# Nanobody mutations at the surface of a STAS/SEC14 domain

A phenylalanine in a surface loop is the most distinctive residue of this site, which lies on a STAS/SEC14 domain-containing protein from unclassified Betaproteobacteria. Beside it run strands bearing both charged and aliphatic side chains. All structures and binding outcomes here are computed, and none has been measured in an experiment.

Target: MSSAYDLVVEDGFIRVIYRGPQDFETTNNSIADAARLAKQAGVTSVLFDFTFADPKGYFAETVRHAERASALGMPLEFRIAFYSPSQFDAVDFMETVARNRGYTARAFSREEDAVKWLTGPA

Starting nanobody: EVQLVESGGGLVQPGGSLRLSCVGSGRTSDINNAGWYRQAPGQEPEFLARIFSSGRTIYADSVKGRFTISRDLAKSTVYLQMDYLKPEDTAVYYCNAYDKRAGREAWGQGTQVTVSS

The two are predicted to dock like this:
């Protein structure tokens, strides 16, 4: 399975749906595209959805992206949700790394909770 | 491992309707997080719709208002109702679902939809 992602504009946020194995370049492109689409849509919230992502390699890719946070192009004002129904430890790690870089970020194991947090009061 | 089989494709005139079905089988019949994609020749796969475990649905802008995803959990089936079809909807349509036991996605082999006058 090749690395892939889909972008969906939802009410108040952008959803990034990952599919297949995680690869550094595809993940960087997805973040840049999400930031661009968020600007066009007038939103400052993003949901990274890992439901269909290959669980192998999550932690390695997370570290690489954290090391490149300034290159991601996403303003620190953004609210960022990380969601996985099966790999909460990975998204919890992503939350920790993102918060260490100054983002307002939170991990979720339930999609409904992520959406409520993103669309609720700041 | 979940095995997915799409059906309901065919030839339809512009403005027409089709309903696609995606039937899951195997060790689990639980298709709680499923979606539909399509791929036209020479194009990248395009996300269309997804239904979550909660029953919440999302759609790509290109099909919002024309396509409706639904499911019948008792039959392990996810549907895509497609209305007001256009020639640009011509593609092979695929369903996918999260296979909870395998911890990864499962894909069907696809069903052809052709919209032609």
């Amino acid at each position: 399975m090749s690395s892939a992602y889909d972008l969906v504009v939802e009410d108040g946020f952008i959803r990034v749906i990952y599919r297949g194995p995680q690869d550094f370049e595809t993940t960087n492109n997805s973040i840049a595209d999400a930031a661009r689409l968020a600007k066009q849509a007038g939103v400052t919230s993003v949901l990274f959805d890992f439901t269909f992502a290959d669980p192998k390699g999550y932690f390695a890719e997370t570290v690489r992206h954290a090391e490149r946070a300034s290159a991601l192009g996403m303003p620190l004002e953004f609210r960022i949700a990380f969601y996985s129904p099966s790999q909460f430890d990975a998204v919890d790690f992503m939350e920790t790394v993102a918060r260490n870089r100054g983002y307002t970020a939170r991990a979720f194991s339930r999609e409904e909770d992520a959406v409520k947090w993103l669309t609720g009061p700041a | 491992e979940v095995q997915l089989v799409e059906s309901g494709g065919g030839l339809v005139q512009p403005g027409g309707s089709l309903r696609l079905s995606c039937v899951g089988s195997g060790r689990t019949s639980d298709i709680n997080n499923a979606g539909w994609y399509r791929q036209a020749p020479g194009q990248e796969p395009e996300f269309l719709a997804r239904i979550f475990s909660s029953g919440r649905t999302i759609y790509a802008d290109s099909v919002k208002g024309r396509f409706t995803i639904s499911r019948d959990l008792a039959k392990s089936t996810v549907y895509l109702q497609m209305d007001y079809l256009k020639p640009e909807d011509t593609a092979v349509y695929y369903c996918n679902a999260y296979d909870k036991r395998a911890g990864r996605e499962a894909w069907g082999q696809g069903t052809q939809v052709t919209v032609s006058s």

Numbering is sequential along each chain, with no antibody scheme applied. Both chains have a Phe52, and the target's is the loop residue just described. Each step mutates the current lead, initially the starting nanobody, and is compared with it.

## Step 1: I58H and Y98Q

Together, I58H and Y98Q give a large predicted loss. In the current lead, Ile58 of CDR2 rests on target Val8 and Arg15, while Tyr98 of CDR3 lies against target Thr51 and Pro85 and hydrogen-bonds to Ser86. The variant has no reliable pose, and the two mutations cannot be judged separately.

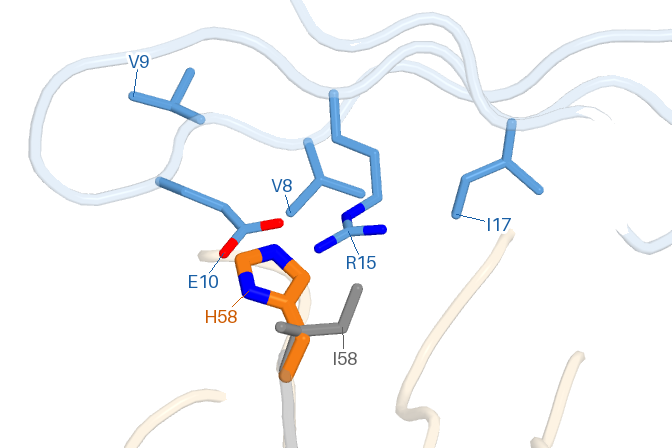
I58H overlaid on the lead's pose near target Val8, Arg15 and Ile17, with the old side chain gray, the new one orange and target residues blue. Here and below, any dashes link polar atoms that lie close in one sampled model; the text goes by what most predictions agree on, which may be fewer bonds.

## Step 2: Y98H

With Y98H alone, the nanobody is expected to be a much weaker binder. Histidine keeps a ring and can hydrogen-bond, but the model cannot place this variant with confidence. In this background, the smaller ring apparently does not replace tyrosine against target Thr51, Pro85 and Ser86.

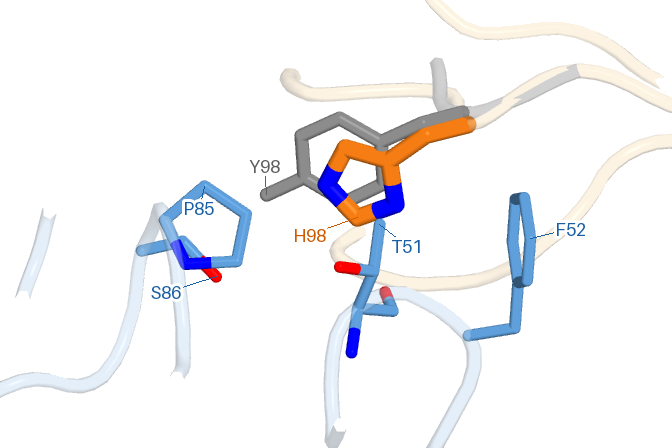
Y98H overlaid on the lead's pose, with target Thr51, Pro85 and Ser86.

## Step 3: Y98T

Y98T produces a large predicted loss, again without a dependable pose. Threonine retains a hydroxyl but is probably too short to span target Thr51 and Pro85 and reach Ser86 as tyrosine does.

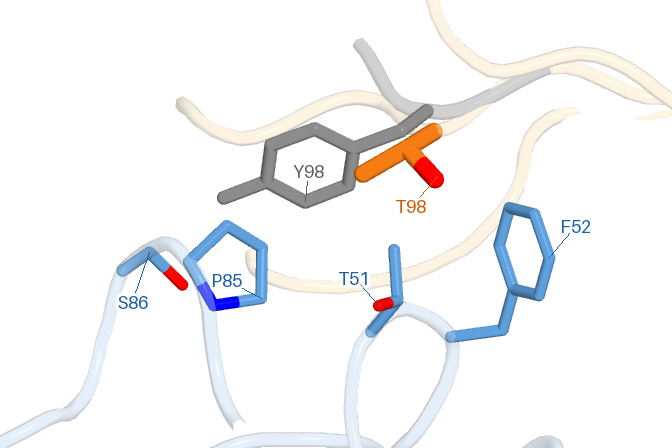
Y98T overlaid on the lead's pose, with target Thr51, Pro85 and Ser86.

## Step 4: G103I

G103I is expected to make a weaker binder. Gly103 of CDR3 only grazes target Pro55, and the variant's placement is uncertain. A rigid, β-branched residue may restrict a loop shape that glycine allows.

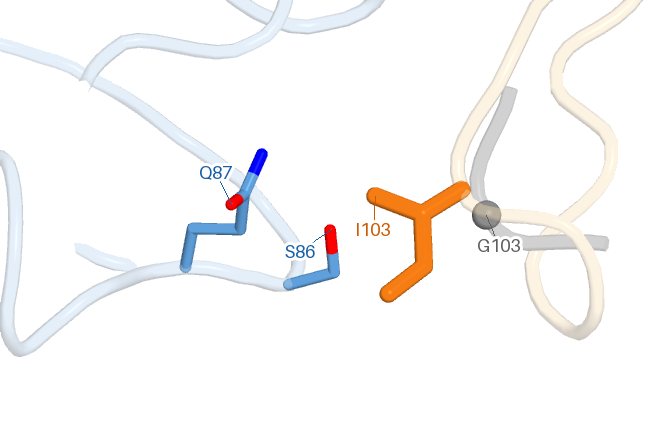
G103I, with target Ser86 and Gln87.

## Step 5: N33V

The result of N33V is a predicted loss. Asn33 of CDR1 brushes target Thr51, Phe52 and Tyr83, and valine sits more firmly on the first two. Binder Arg50 meanwhile gains contact with target Ile17 and gives up its hydrogen bond to Thr51. These contacts do not clearly explain the loss, but added packing does not guarantee a gain.

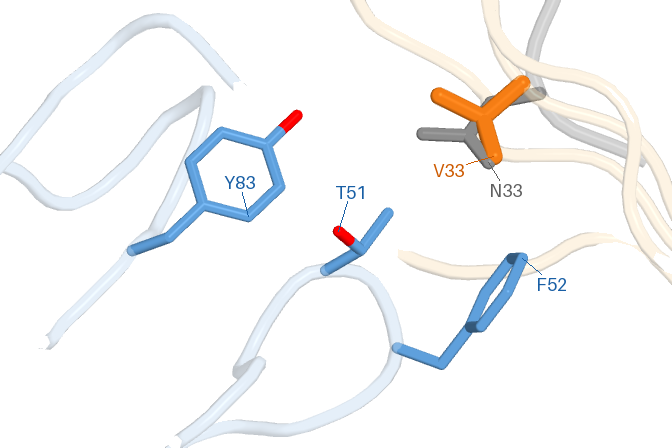
N33V, with target Thr51, Phe52 and Tyr83.

## Step 6: S53D

S53D brings a predicted gain and becomes the current lead. Neither serine nor aspartate at this CDR2 position touches the target consistently, so direct contacts offer no explanation. An effect on the loop's conformation is possible.

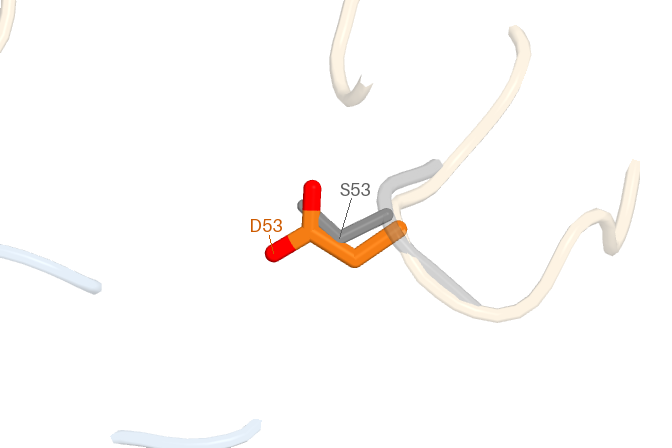
S53D, with no target residue close enough to be drawn.

## Step 7: E105D

E105D is expected to yield a weaker binder. Glu105 of CDR3 lies against target Arg19 and Phe52 and shares a backbone-to-backbone hydrogen bond with the latter. Aspartate keeps only the packing on Phe52, and binder Tyr37 loses its hydrogen bond to target Arg19. Since the charge is unchanged, the shorter reach is the likely cause.

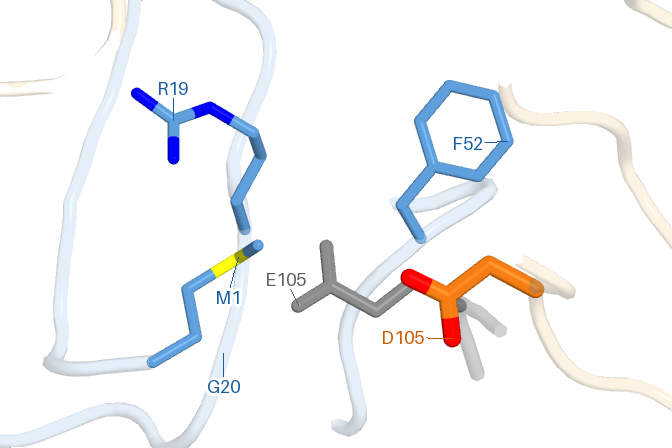
E105D, with target Arg19 and Phe52.

## Step 8: S54F and R56G

Combining S54F and R56G leads to a large predicted loss, and no trustworthy pose emerges. In CDR2 of the current lead, Ser54 touches target Glu112, and Arg56 forms salt bridges with target Glu10 and Glu111 despite the nearby Arg15. Glycine cannot make those bridges, and phenylalanine brings a hydrophobic ring to an acidic patch. Either could be responsible.

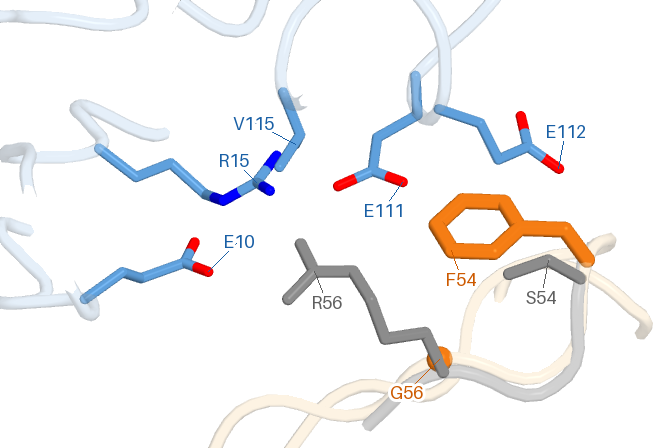
S54F and R56G overlaid on the lead's pose, with target Glu10, Glu111 and Glu112.

## Step 9: N96V and Y98H

With N96V and Y98H, the design is expected to be a stronger binder, and both are carried forward. Val96 of CDR3 meets target Phe52, as asparagine did, but offers the ring a nonpolar surface. His98 keeps tyrosine's contacts with target Thr51 and Ser86, including the Ser86 hydrogen bond. It trades contact with Phe52 for Pro85 and adds a hydrogen bond to the Thr51 backbone.

Elsewhere, binder Asn33 gains a hydrogen bond to target Tyr83, and binder Tyr37 settles against target Phe52 while losing its hydrogen bond to Arg19. The contrast with step 2 suggests that histidine depends on its background, which now includes Val96 and Asp53. N96V is never tested alone, so the credit belongs to the pair.

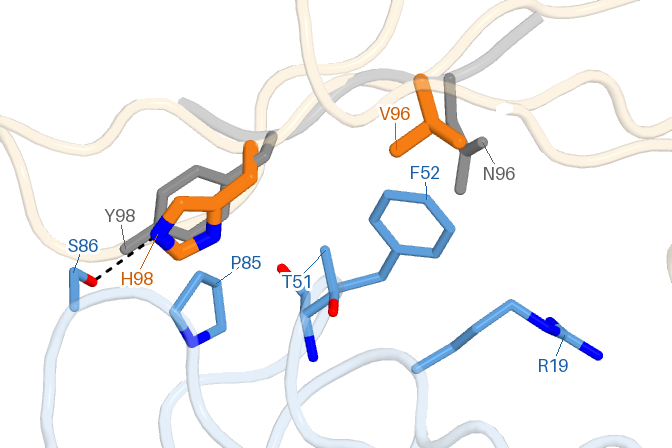
N96V and Y98H, with target Thr51, Phe52, Pro85 and Ser86.

## Step 10: R50T

R50T gives a predicted gain and joins the current lead. Arg50 of CDR2 forms a salt bridge with target Asp49 and a hydrogen bond to Thr51, but sits close to the like-charged Arg15. Threonine keeps only the packing on target Phe52.

Binder Asn33 shifts from target Thr51 and Tyr83 to Pro85, binder Phe52 reaches target Tyr83, and framework Glu44 pairs with target Arg19. Relief of repulsion and crowding plausibly outweighs the lost salt bridge.

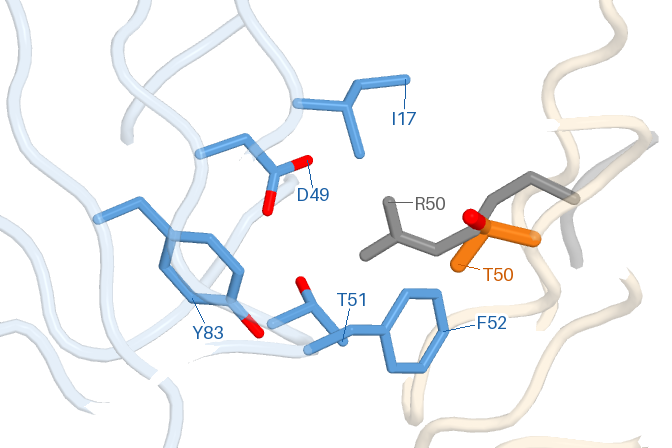
R50T, with target Asp49, Thr51 and Phe52.

## Step 11: A34I

A large predicted loss follows A34I. Ala34 of CDR1 makes only glancing contact with target Phe52, and the variant cannot be docked with confidence. This position usually faces the nanobody core, so the extra bulk may displace neighboring interface residues.

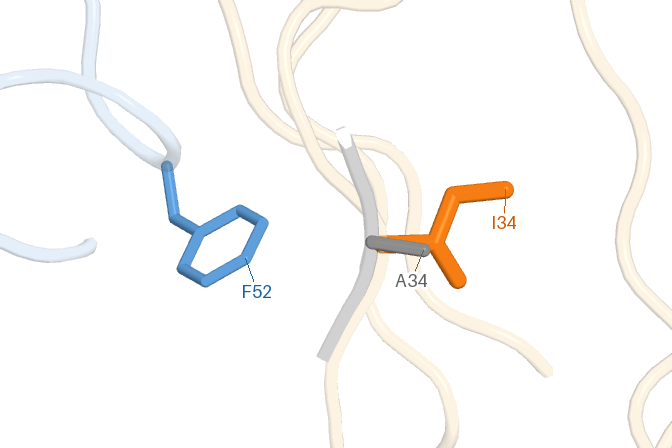
A34I overlaid on the lead's pose, with target Phe52.

## Step 12: T50R and F52L

T50R with F52L is expected to be a weaker binder. Arg50 recovers its bonds to target Asp49 and Thr51, along with its proximity to Arg15. Binder Phe52 spans target Arg15, Tyr83 and Glu111, whereas leucine reaches only Glu111, and binder Tyr37 leaves target Phe52. Reversing step 10 should itself be costly, so leucine's share is unclear.

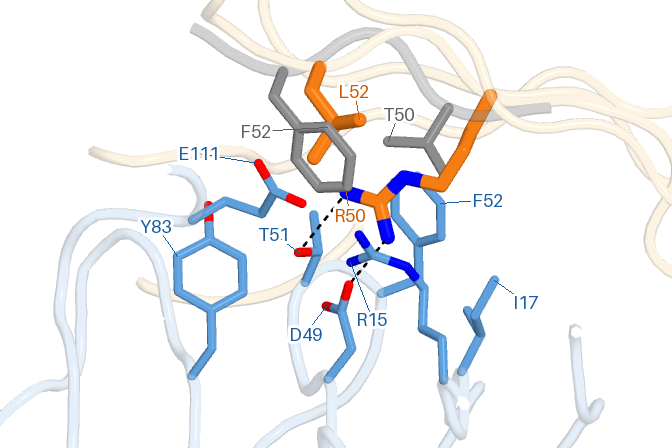
T50R and F52L, with target Arg15, Asp49, Tyr83 and Glu111.

## Step 13: G35T and R104P

The pair G35T and R104P causes a large predicted loss, and the nanobody adopts a different pose. Position 35 of CDR1 moves from skimming target Phe52 to skimming Val9, while position 104 of CDR3 leaves target Asp54 for Arg19. Either added bulk near the central ring or proline's backbone constraint could disfavor the earlier arrangement.

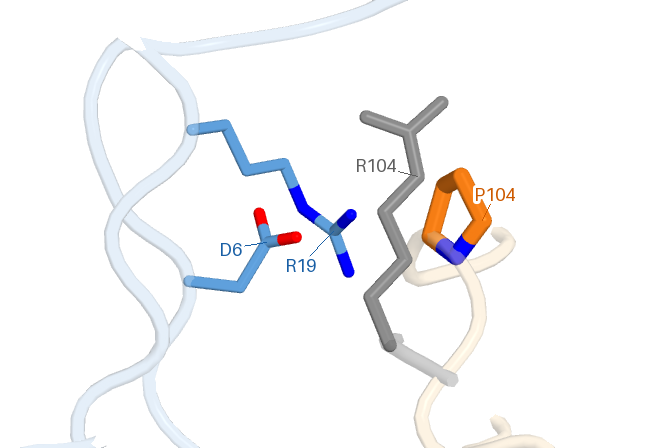
R104P, with the old binder laid onto the new pose, beside target Asp6 and Arg19.

## Step 14: Y59F and R104K

Y59F and R104K leave predicted binding essentially unchanged and are not kept. Phe59 of CDR2 is as marginal against target Val8 as tyrosine, and Lys104 lies on target Asp54 as arginine does. Both mutations are conservative, and the lysine preserves a positive charge beside an acid.

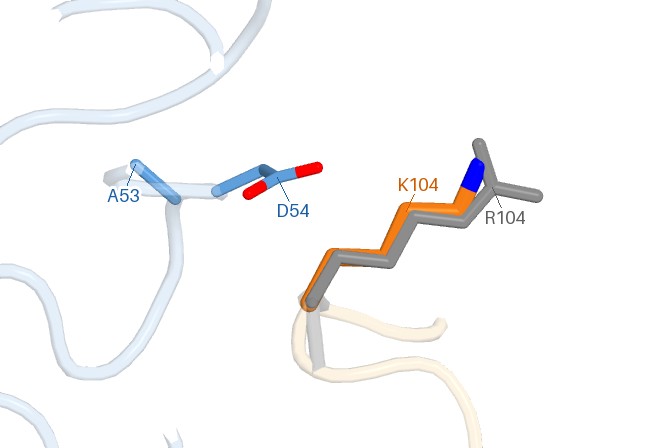
R104K, with target Ala53 and Asp54.

## Step 15: I58N and R104I

Carrying I58N and R104I, the nanobody is expected to be a far weaker binder and has no reliable pose. Asparagine removes the aliphatic surface resting on target Arg15, and isoleucine removes the charge beside target Asp54. As in step 1, a polar residue at 58 accompanies a loss, but neither step isolates it.

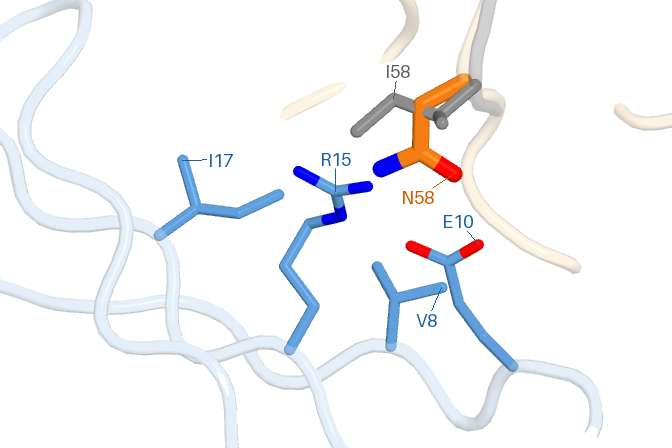
I58N overlaid on the lead's pose, with target Val8, Arg15 and Ile17.

## Step 16: N33V and T50R

N33V together with T50R results in a large predicted loss. Position 33 moves from target Pro85 to Thr51, and Arg50 again pairs with target Asp49 near Arg15. Binder Tyr37 gains a hydrogen bond to target Asp6, but binder Glu44 loses its bridge to target Arg19 and binder Phe52 leaves target Tyr83. Steps 5 and 10 disfavor valine and arginine individually, so both probably contribute.

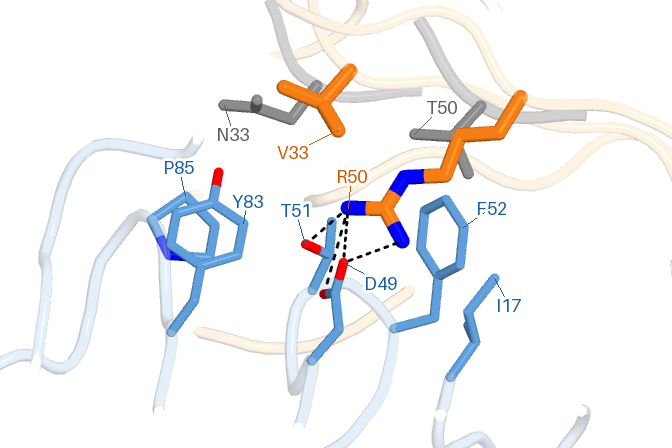
N33V and T50R, with target Asp49, Thr51, Tyr83 and Pro85.

## Step 17: G103I

In the present background, G103I gives a large predicted loss. Gly103 now makes a backbone hydrogen bond to target Gln87, and the isoleucine variant again lacks a credible pose. A branched, hydrophobic side chain may prevent the loop from lying against this polar edge.

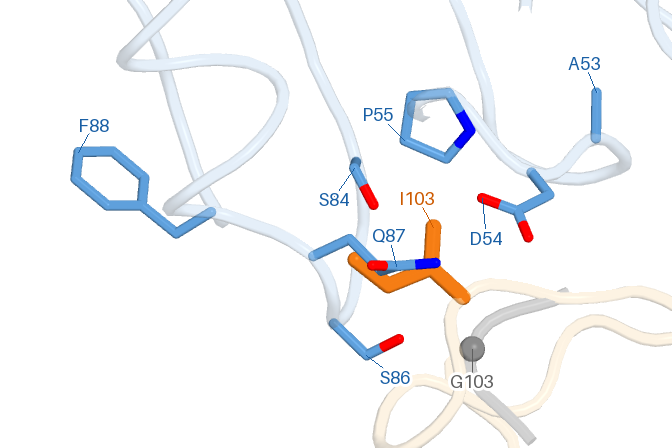
G103I overlaid on the lead's pose, with target Pro55, Ser86 and Gln87.

## Step 18: G103E

G103E makes no appreciable difference to predicted binding, and glycine stays. Glutamate preserves the backbone hydrogen bond to target Gln87 and adds packing on that residue. Binder Asn33 and Arg104 lose their respective contacts with target Pro85 and Asp54, which may offset the addition.

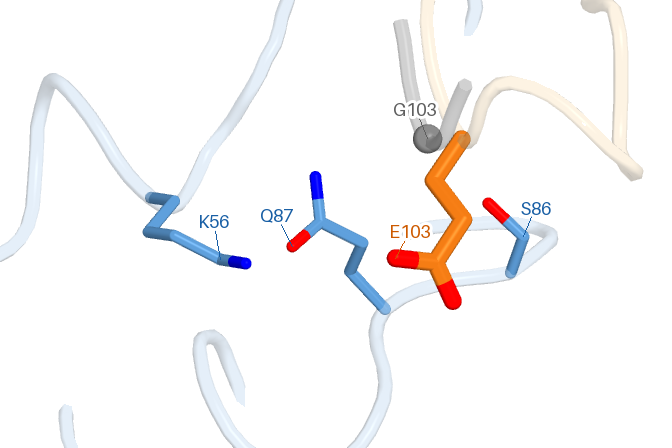
G103E, with target Lys56, Ser86 and Gln87.

## Step 19: G103R

With G103R, predicted binding is about level with the current lead, which is retained. Arginine keeps the backbone bond to target Gln87, lies along Ser86 and Gln87, and forms a salt bridge with Asp89. Binder Lys100 gains contact with target Pro85, while binder Arg104 leaves target Asp54. Long side chains of either charge fit here, so isoleucine's problem is probably branching or hydrophobicity rather than size.

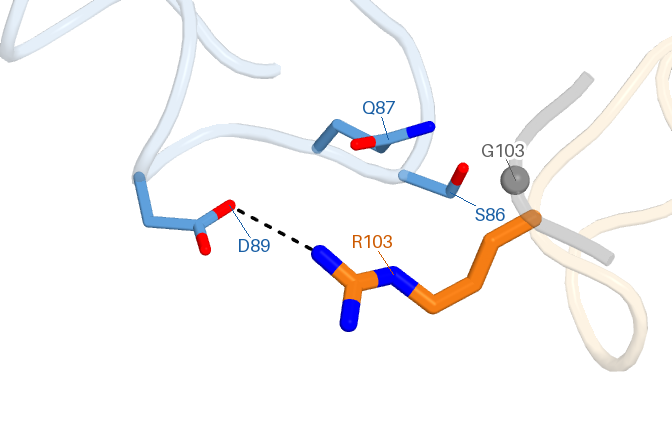
G103R, with target Ser86, Gln87 and Asp89.

## The resulting design

The best design overall is that of step 10, carrying R50T, S53D, N96V and Y98H. It is expected to be a much stronger binder than the starting nanobody, and its interface is modelled with confidence.

Final nanobody: EVQLVESGGGLVQPGGSLRLSCVGSGRTSDINNAGWYRQAPGQEPEFLATIFDSGRTIYADSVKGRFTISRDLAKSTVYLQMDYLKPEDTAVYYCVAHDKRAGREAWGQGTQVTVSS

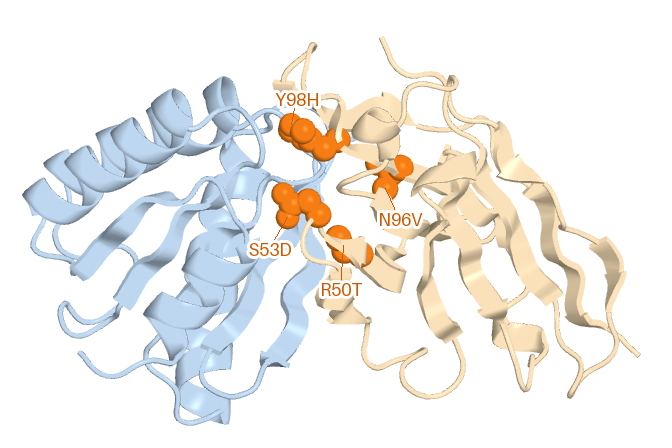
The whole final complex, with the target pale blue, the binder pale orange and side chains that differ from the start as orange spheres.

## What this target wants from a binder

The predictions favor a largely uncharged enclosure for target Phe52, formed by binder Tyr37, Thr50 and Val96, with the full length of Glu105 alongside. Binder His98 suits the target's Thr51 backbone and Ser86, though it is favored only in a background containing Val96 and Asp53. Aspartate at 53 is preferred for reasons the contacts do not reveal.

In CDR2, the favored design has aromatic Phe52 and aliphatic Ile58 against target Arg15, and cationic Arg56 at target Glu10 and Glu111. Evidence for these comes only from paired mutations. Framework Glu44, Pro45 and Trp107 surround target Arg19, and framework Phe47 covers target Asp6, Val8 and Ile17, although none of these binder positions is varied.

The predictions disfavor arginine at binder position 50 despite its salt bridge, as well as valine at 33, isoleucine at 34 or 103, and aspartate at 105. Position 103 accepts glycine or a long, flexible polar residue, each keeping the backbone bond to target Gln87, but extra contacts there bring no predicted gain.